The starting design is a 63-residue minibinder that lays two helices against a SiaC family regulatory phosphoprotein domain-containing protein from Cytophagales.

Target sequence: MKNIFLEETDDGPQLNFNFNDGVFEVKGTSMPEHPDEYYREVLTHLQIYVDDPTASKTTMVFKFLYFNTGTNPIIMRLLETLEKLMDKSHKVEVQWVYEHDDMDMKEVGEYFNALTQLDIKLFPIESID

Starting binder sequence: NEEEREEAIEEIEEIFRQIVIFLLRLAAEAKKRGDEDGYEYFLRLWERLSRFAHDFDRLMRKQ

Co-folded model of the target and the binder:
Amino acid sequence: MKNIFLEETDDGPQLNFNFNDGVFEVKGTSMPEHPDEYYREVLTHLQIYVDDPTASKTTMVFKFLYFNTGTNPIIMRLLETLEKLMDKSHKVEVQWVYEHDDMDMKEVGEYFNALTQLDIKLFPIESID
Amino acid sequence: NEEEREEAIEEIEEIFRQIVIFLLRLAAEAKKRGDEDGYEYFLRLWERLSRFAHDFDRLMRKQ
Repeated sequence: MKNIFLEETDDGPQLNFNFNDGVFEVKGTSMPEHPDEYYREVLTHLQIYVDDPTASKTTMVFKFLYFNTGTNPIIMRLLETLEKLMDKSHKVEVQWVYEHDDMDMKEVGEYFNALTQLDIKLFPIESID
Repeated sequence: NEEEREEAIEEIEEIFRQIVIFLLRLAAEAKKRGDEDGYEYFLRLWERLSRFAHDFDRLMRKQ
């Protein structure tokens, strides 16, 4: 399965999905007019990966500076897809990285952690570049 | 005037964002207390409002 790398654009964040290592990262600002189209490839490949994972452990990292409301269903689909790995007793870690003064982003990460079976770890940092 | 209209639209969009976050919190709280019907209800509202607010943003930005 090929890795996916998409540089950040005005429309959406950097996407760096390494299926060989089981390390997936979403970084920057998500403002797509059509979120389903922007994220379609990573969602499709992630669904295939979780059915027969090639790595022994999986890590998903969210580094959002901002995301529009249209991105909300995408985030939930990513998390629900990752939850399938827990049915296989596969180790899954989710990191929710946020700028330390962005209390709204912190709260959203806490709510997603409560809504899923995943262990979502919250990491305040000074700046997401 | 156009500046006032843009400010009003931005205020409406911020209100939608706040309601969306509030619905997510309600879903999370329902999940924590074991209220599966409440969890599903608030999560469904959260998803539907997220999509509606996004469509509103697209419509307003197109014009």

On the binder's first helix, Ile21, Leu24, Arg25, Ala28 and Lys32 cover a largely hydrophobic helical face of the target, made of Val108, Tyr111, Phe112, Ala114 and Leu115. On the second, Tyr39 reaches the target's Leu115, and Trp46 lies against its Asn72, Met76 and Phe112. Further along, binder Ser50, Arg51, Ala53, His54 and Arg58 meet a more polar region around target Thr69, Pro73 and the Pro32–Glu33 loop.

All the structures and binding outcomes here come from computation, and none has been measured. Each variant is compared with the parent sequence, meaning the best design up to that point.

## Variant 1: A28L

A28L is predicted to weaken affinity for the target severely. The binder's Ala28 sits against target Tyr111 and Leu115. Leucine keeps both and adds Ala114, but binder Leu24 loses target Phe112, and Ser50 and His54 lose their backbone hydrogen bonds to target Thr69. The likely reading is that extra bulk here shifts the whole binder out of its seat.

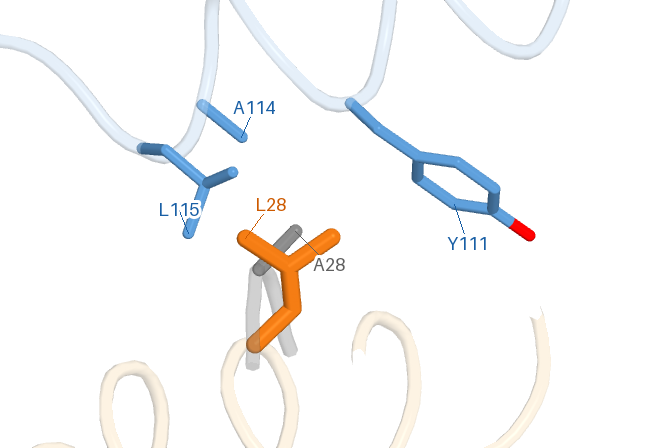
A28L beside target Tyr111, Ala114 and Leu115, with the old side chain gray, the new one orange and target residues blue. These views use one predicted model apiece and draw its polar contacts as dashes; the description keeps to bonds found in a majority of the models.

## Variant 2: L24Y, Y39V, H54M

With L24Y, Y39V and H54M, the binder is expected to bind much less avidly. Binder Tyr24 gains a hydrogen bond to target Asn72 but gives up Leu115, which the shorter Val39 also fails to reach. Met54 still touches target Glu33 and Gly70, but lacks the histidine's hydrogen bonds to the Pro32–Glu33 backbone and to Thr69. Both ends of the interface change, so no single mutation can be blamed.

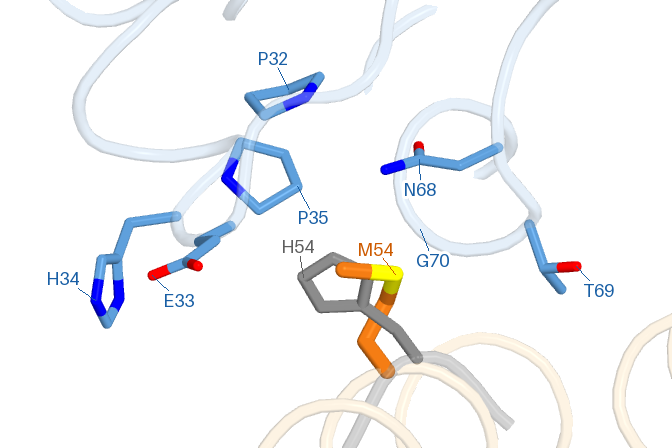
H54M with target Pro32 to Pro35 and Asn68 to Gly70.

## Variant 3: R25L

If R25L is made, the model has the binder binding worse. Arginine and leucine both lie against target Tyr111. Elsewhere, binder Lys31 picks up target Leu115 while Ala53 leaves target Thr69. These changes explain little, though a long, positively charged side chain may suit the tyrosine ring better than a branched hydrocarbon.

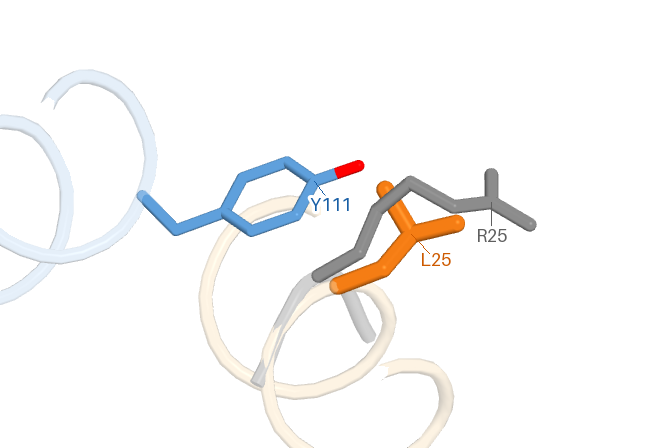
R25L next to target Tyr111.

## Variant 4: H54D

The predicted effect of H54D on binding is positive, and this variant becomes the parent sequence. The binder's aspartate drops the histidine's contacts with target Pro32, Glu33 and Pro35, keeping Gly70 and the backbone hydrogen bond to Thr69. Meanwhile the first helix engages target Asp104, through a salt bridge from Arg17, a hydrogen bond from Gln18 and packing by Ile21. Perhaps the smaller residue lets the binder settle differently, since the new contacts are all remote from the mutation.

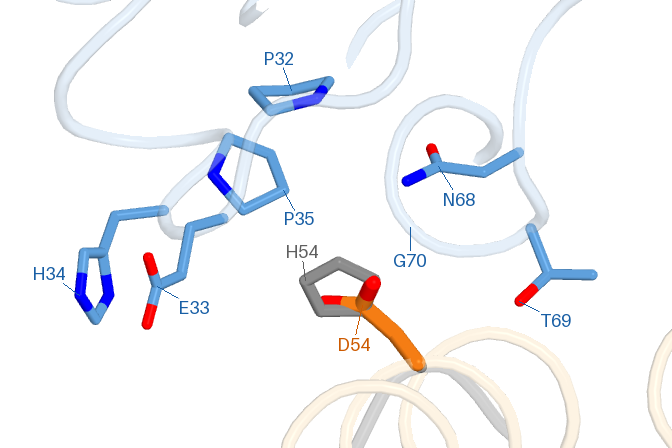
H54D among target Pro32 to Pro35 and Asn68 to Gly70.

## Variant 5: A28F

One would expect the A28F variant to bind far more weakly than the parent sequence. The model cannot place this binder reliably, so there are no new contacts to read. As with leucine, I suspect the side chain is too large for the space alanine occupies against target Tyr111 and Leu115.

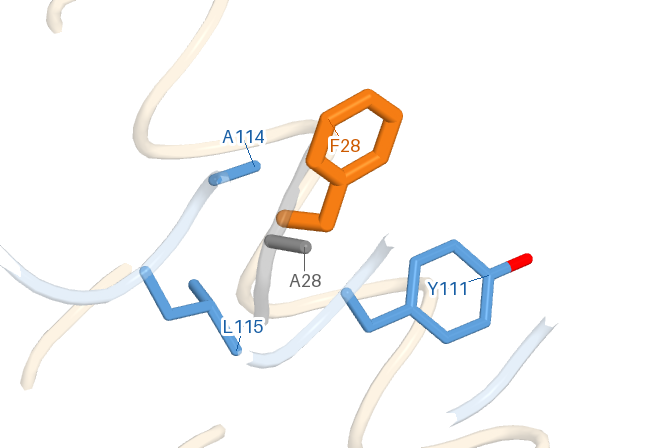
A28F with target Tyr111, Ala114 and Leu115.

## Variant 6: R17L

Against the parent sequence, R17L sharply lowers predicted affinity. Binder Arg17 rests on target Tyr66 and forms a salt bridge with Asp104, whereas leucine only grazes Thr69. Binder Gln18 and Ile21 also let go of target Asp104, and Ile21 loses Val108. This position seems to need a side chain that can make polar contacts, and leucine offers nothing in place of those it removes.

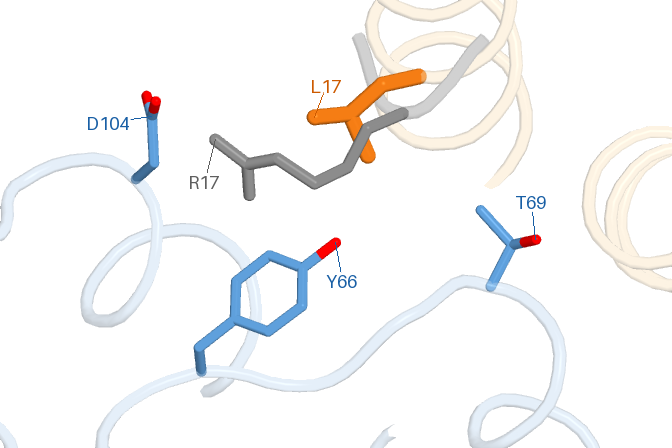
R17L with target Tyr66, Thr69 and Asp104.

## Variant 7: F56W

F56W improves predicted affinity and is carried forward. Neither phenylalanine nor tryptophan at this binder position makes a lasting contact with the target, so the interface does not explain the gain. The larger ring might steady the binder's own fold, but that is conjecture.

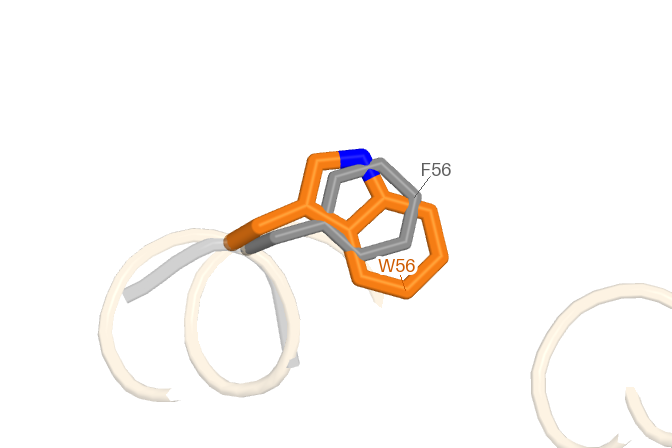
F56W, with no target residue near enough to be drawn.

## Variant 8: A27I, A28Y, K31W

With A27I, A28Y and K31W, the modelled binder holds the target far less avidly. In the parent sequence all three positions meet target Leu115: Ala27 brushes it, Ala28 packs against it and Tyr111, and Lys31 hydrogen bonds to its backbone. The variant has no dependable bound arrangement. Crowding is plausible, given the earlier results at position 28, but the three enlargements cannot be separated.

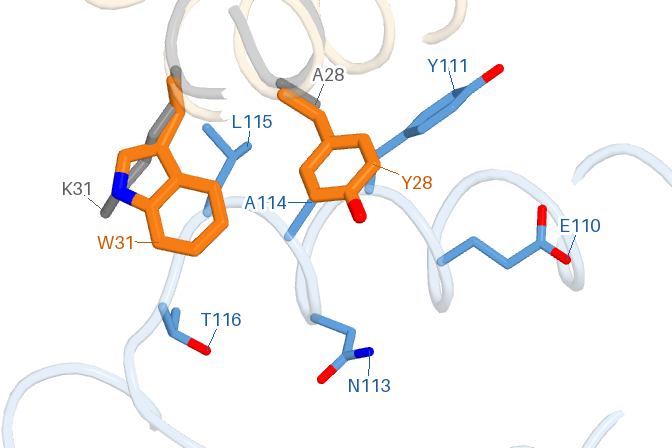
A28Y and K31W laid onto the parent sequence's pose, beside target Glu110, Tyr111 and Asn113 to Thr116.

## Variant 9: F16Y, R25K, L59E

If F16Y, R25K and L59E are made, the binder should, by prediction, bind about equally well, and the parent sequence stays. Binder positions 16 and 59 have no persistent target contact before or after. Lys25 lies against target Tyr111 as arginine does, which fits the idea that a long cationic side chain suits that ring.

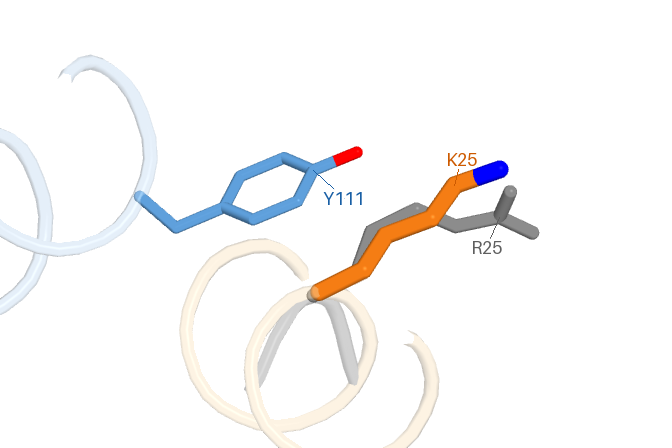
R25K beside target Tyr111.

## Variant 10: A28G, W46F, R51P

The computed effect of A28G, W46F and R51P together is strongly negative, and no trustworthy complex emerges. Each is a possible liability for the binder. Glycine removes the methyl group facing target Tyr111 and Leu115, phenylalanine offers less surface to target Asn72, Met76 and Phe112, and proline replaces an arginine that touches target Pro73. Glycine and proline also tend to destabilize helices.

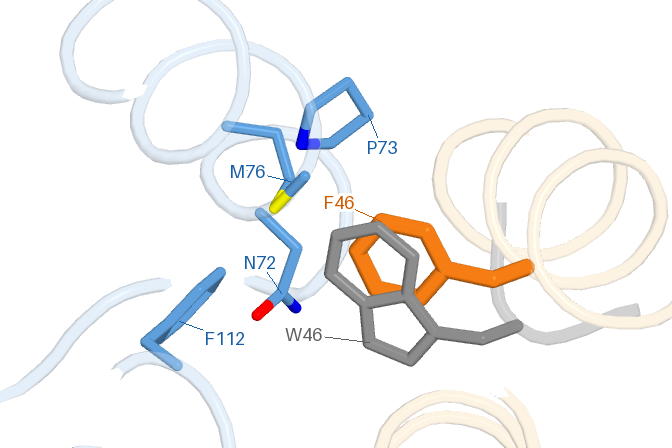
W46F with target Asn72, Pro73, Met76 and Phe112.

## Variant 11: E14M, V20I, L24N

One would expect the variant with E14M, V20I and L24N to bind much more weakly. Binder Met14 removes a negative charge near target Asp104, and Ile20 packs against Thr69, which valine only skims. Both look harmless. Asn24, however, loses target Phe112 and puts an amide against Tyr111 and Leu115, while binder Gln18 and Ile21 leave target Asp104. The polar residue in a hydrophobic patch is my main suspect, though it is not tested alone.

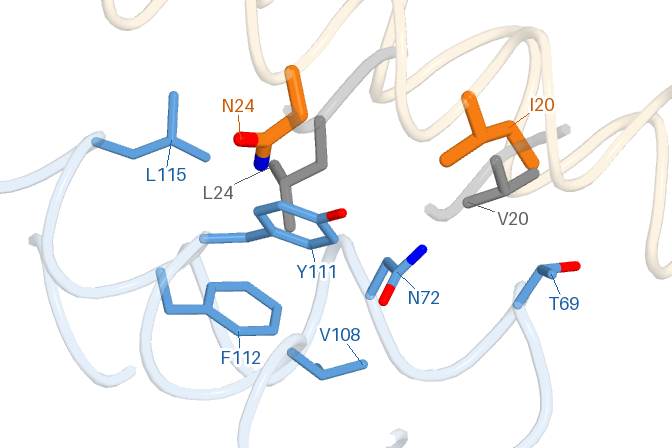
L24N and V20I with target Thr69, Asn72, Val108, Tyr111, Phe112 and Leu115.

## Variant 12: A28F

Made in the parent sequence that now carries Trp56, A28F again lowers predicted affinity steeply. This time the contacts can be read: the binder's phenylalanine touches target Tyr111 and Ala114 but loses the Leu115 contact that alanine makes. The ring apparently cannot fit where the methyl group does.

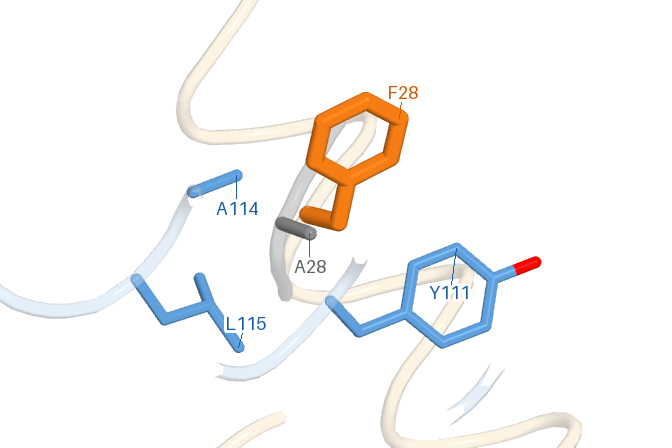
A28F alongside target Tyr111, Ala114 and Leu115.

## Variant 13: R17Q

R17Q leaves predicted affinity about as it is, and is not adopted here. Binder Gln17 gives up target Tyr66 and the Asp104 salt bridge, but hydrogen bonds to the Phe67 backbone and to Asn72, and packs against Thr69. Binder Gln18 and Ile21 also release target Asp104. Compared with leucine, this suggests that the salt bridge is dispensable when other polar contacts replace it.

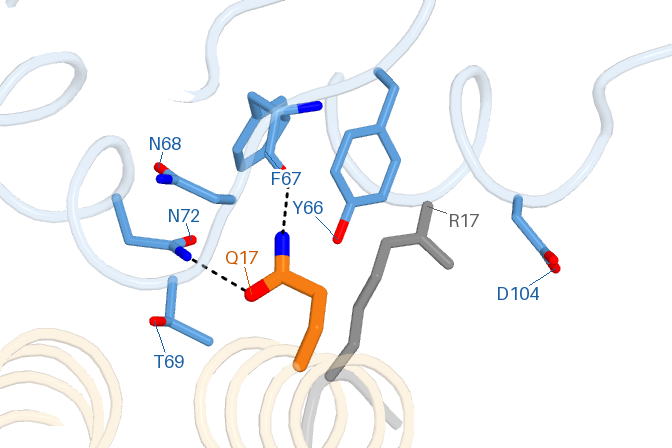
R17Q with target Tyr66 to Thr69, Asn72 and Asp104.

## Variant 14: S50Q

With S50Q, the binder is predicted to bind far less avidly. Binder Ser50 fits against target Thr69 and Pro73, with a backbone hydrogen bond to Thr69 and another hydrogen bond to Asn72. Glutamine touches Asn72 and Pro73 but makes neither bond. Binder Arg51 also loses target Pro73, and Asp54 its bond to target Thr69, as though the longer side chain pushes the second helix away.

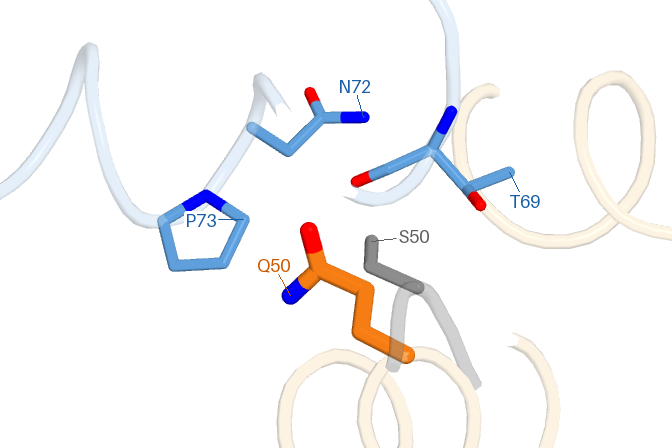
S50Q with target Thr69, Asn72 and Pro73.

## Variant 15: K32I

If K32I is made, the modelled binder binds about as well as before, so the parent sequence stands. Binder Lys32 has no stable target contact in this parent. Isoleucine reaches target Ala114, while neighboring Lys31 loses its hydrogen bond to the target's Leu115 backbone. These small changes at the rim may simply cancel.

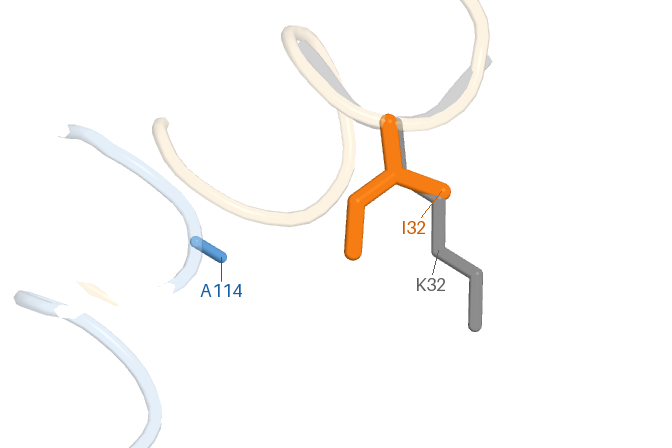
K32I beside target Ala114.

## Variant 16: Q18R

The predicted effect of Q18R is essentially neutral, and it is not kept. The binder's hydrogen bond to target Asp104 becomes a salt bridge. Binder Arg17 already pairs with that aspartate, so a second positive charge probably has little to add.

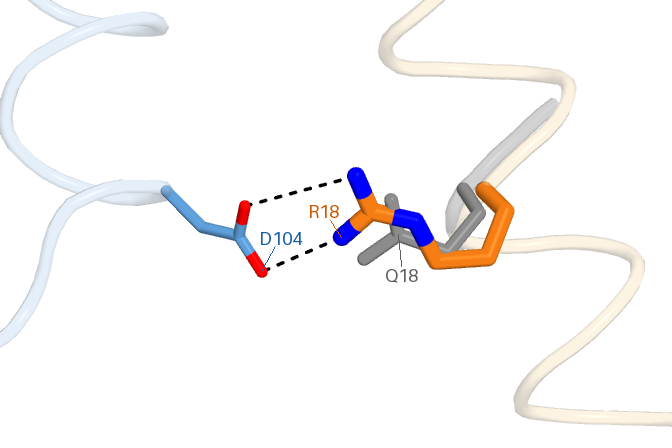
Q18R next to target Asp104.

## Variant 17: R17Q, R25K, S50A

One would expect the variant with R17Q, R25K and S50A to bind more tightly, and it replaces the parent sequence. Binder Gln17 again trades target Tyr66 and Asp104 for Phe67, Thr69 and Asn72, and Lys25 stays on target Tyr111. Ala50 sheds serine's hydrogen bonds but keeps target Pro73. Binder Glu13 now hydrogen bonds to target Thr69, backbone included, while Glu14 no longer sits near the like charge of target Asp104.

R17Q alone is neutral and R25K appears in a neutral variant, so it is tempting to credit S50A. It is never tested alone, however, and the gain may need the combination.

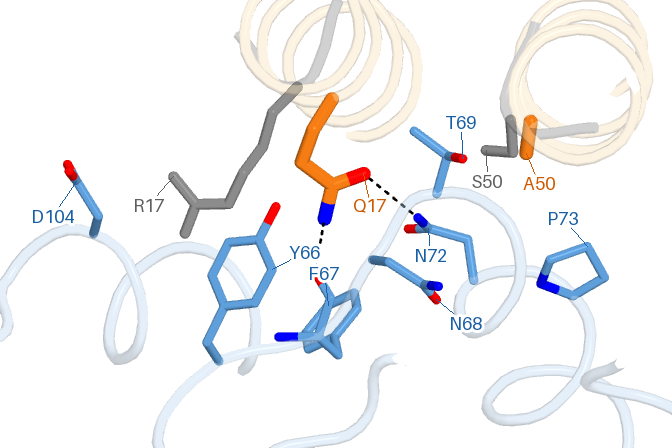
R17Q and S50A with target Tyr66 to Thr69, Asn72, Pro73 and Asp104.

## The final design

The best design carries R17Q, R25K, S50A, H54D and F56W. It is predicted to bind far better than the start, with a confidently modelled interface.

Final binder sequence: NEEEREEAIEEIEEIFQQIVIFLLKLAAEAKKRGDEDGYEYFLRLWERLARFADDWDRLMRKQ

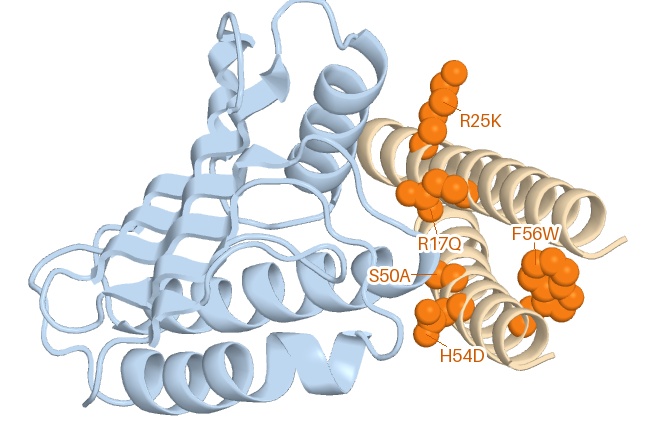
The whole final complex, with the target pale blue, the binder pale orange and side chains that differ from the start as orange spheres.

## What this target wants

On the target's hydrophobic face, from Val108 to Leu115, the predictions favor close packing by binder Ile21, Leu24 and Ala28, with arginine or lysine at position 25 against target Tyr111. Binder Tyr39 covers target Leu115, and Trp46 spans target Asn72, Met76 and Phe112. Leu24, Tyr39 and Trp46 are changed only alongside other mutations, so their individual importance is inferred.

Around target Phe67, Thr69 and Asn72, the predictions favor hydrogen bonding from binder Glu13 and Gln17. Arginine also serves at position 17, by pairing with target Asp104. On the second helix they favor a small residue at position 50 against target Pro73, and aspartate at position 54 beside target Gly70. Tryptophan is preferred to phenylalanine at position 56, although it lies outside the interface.

The clearest things to avoid are bulk at binder positions 28 and 50, and leucine at 17 or 25. Extra contacts at the rim, from positions 18 and 32, bring no clear predicted gain.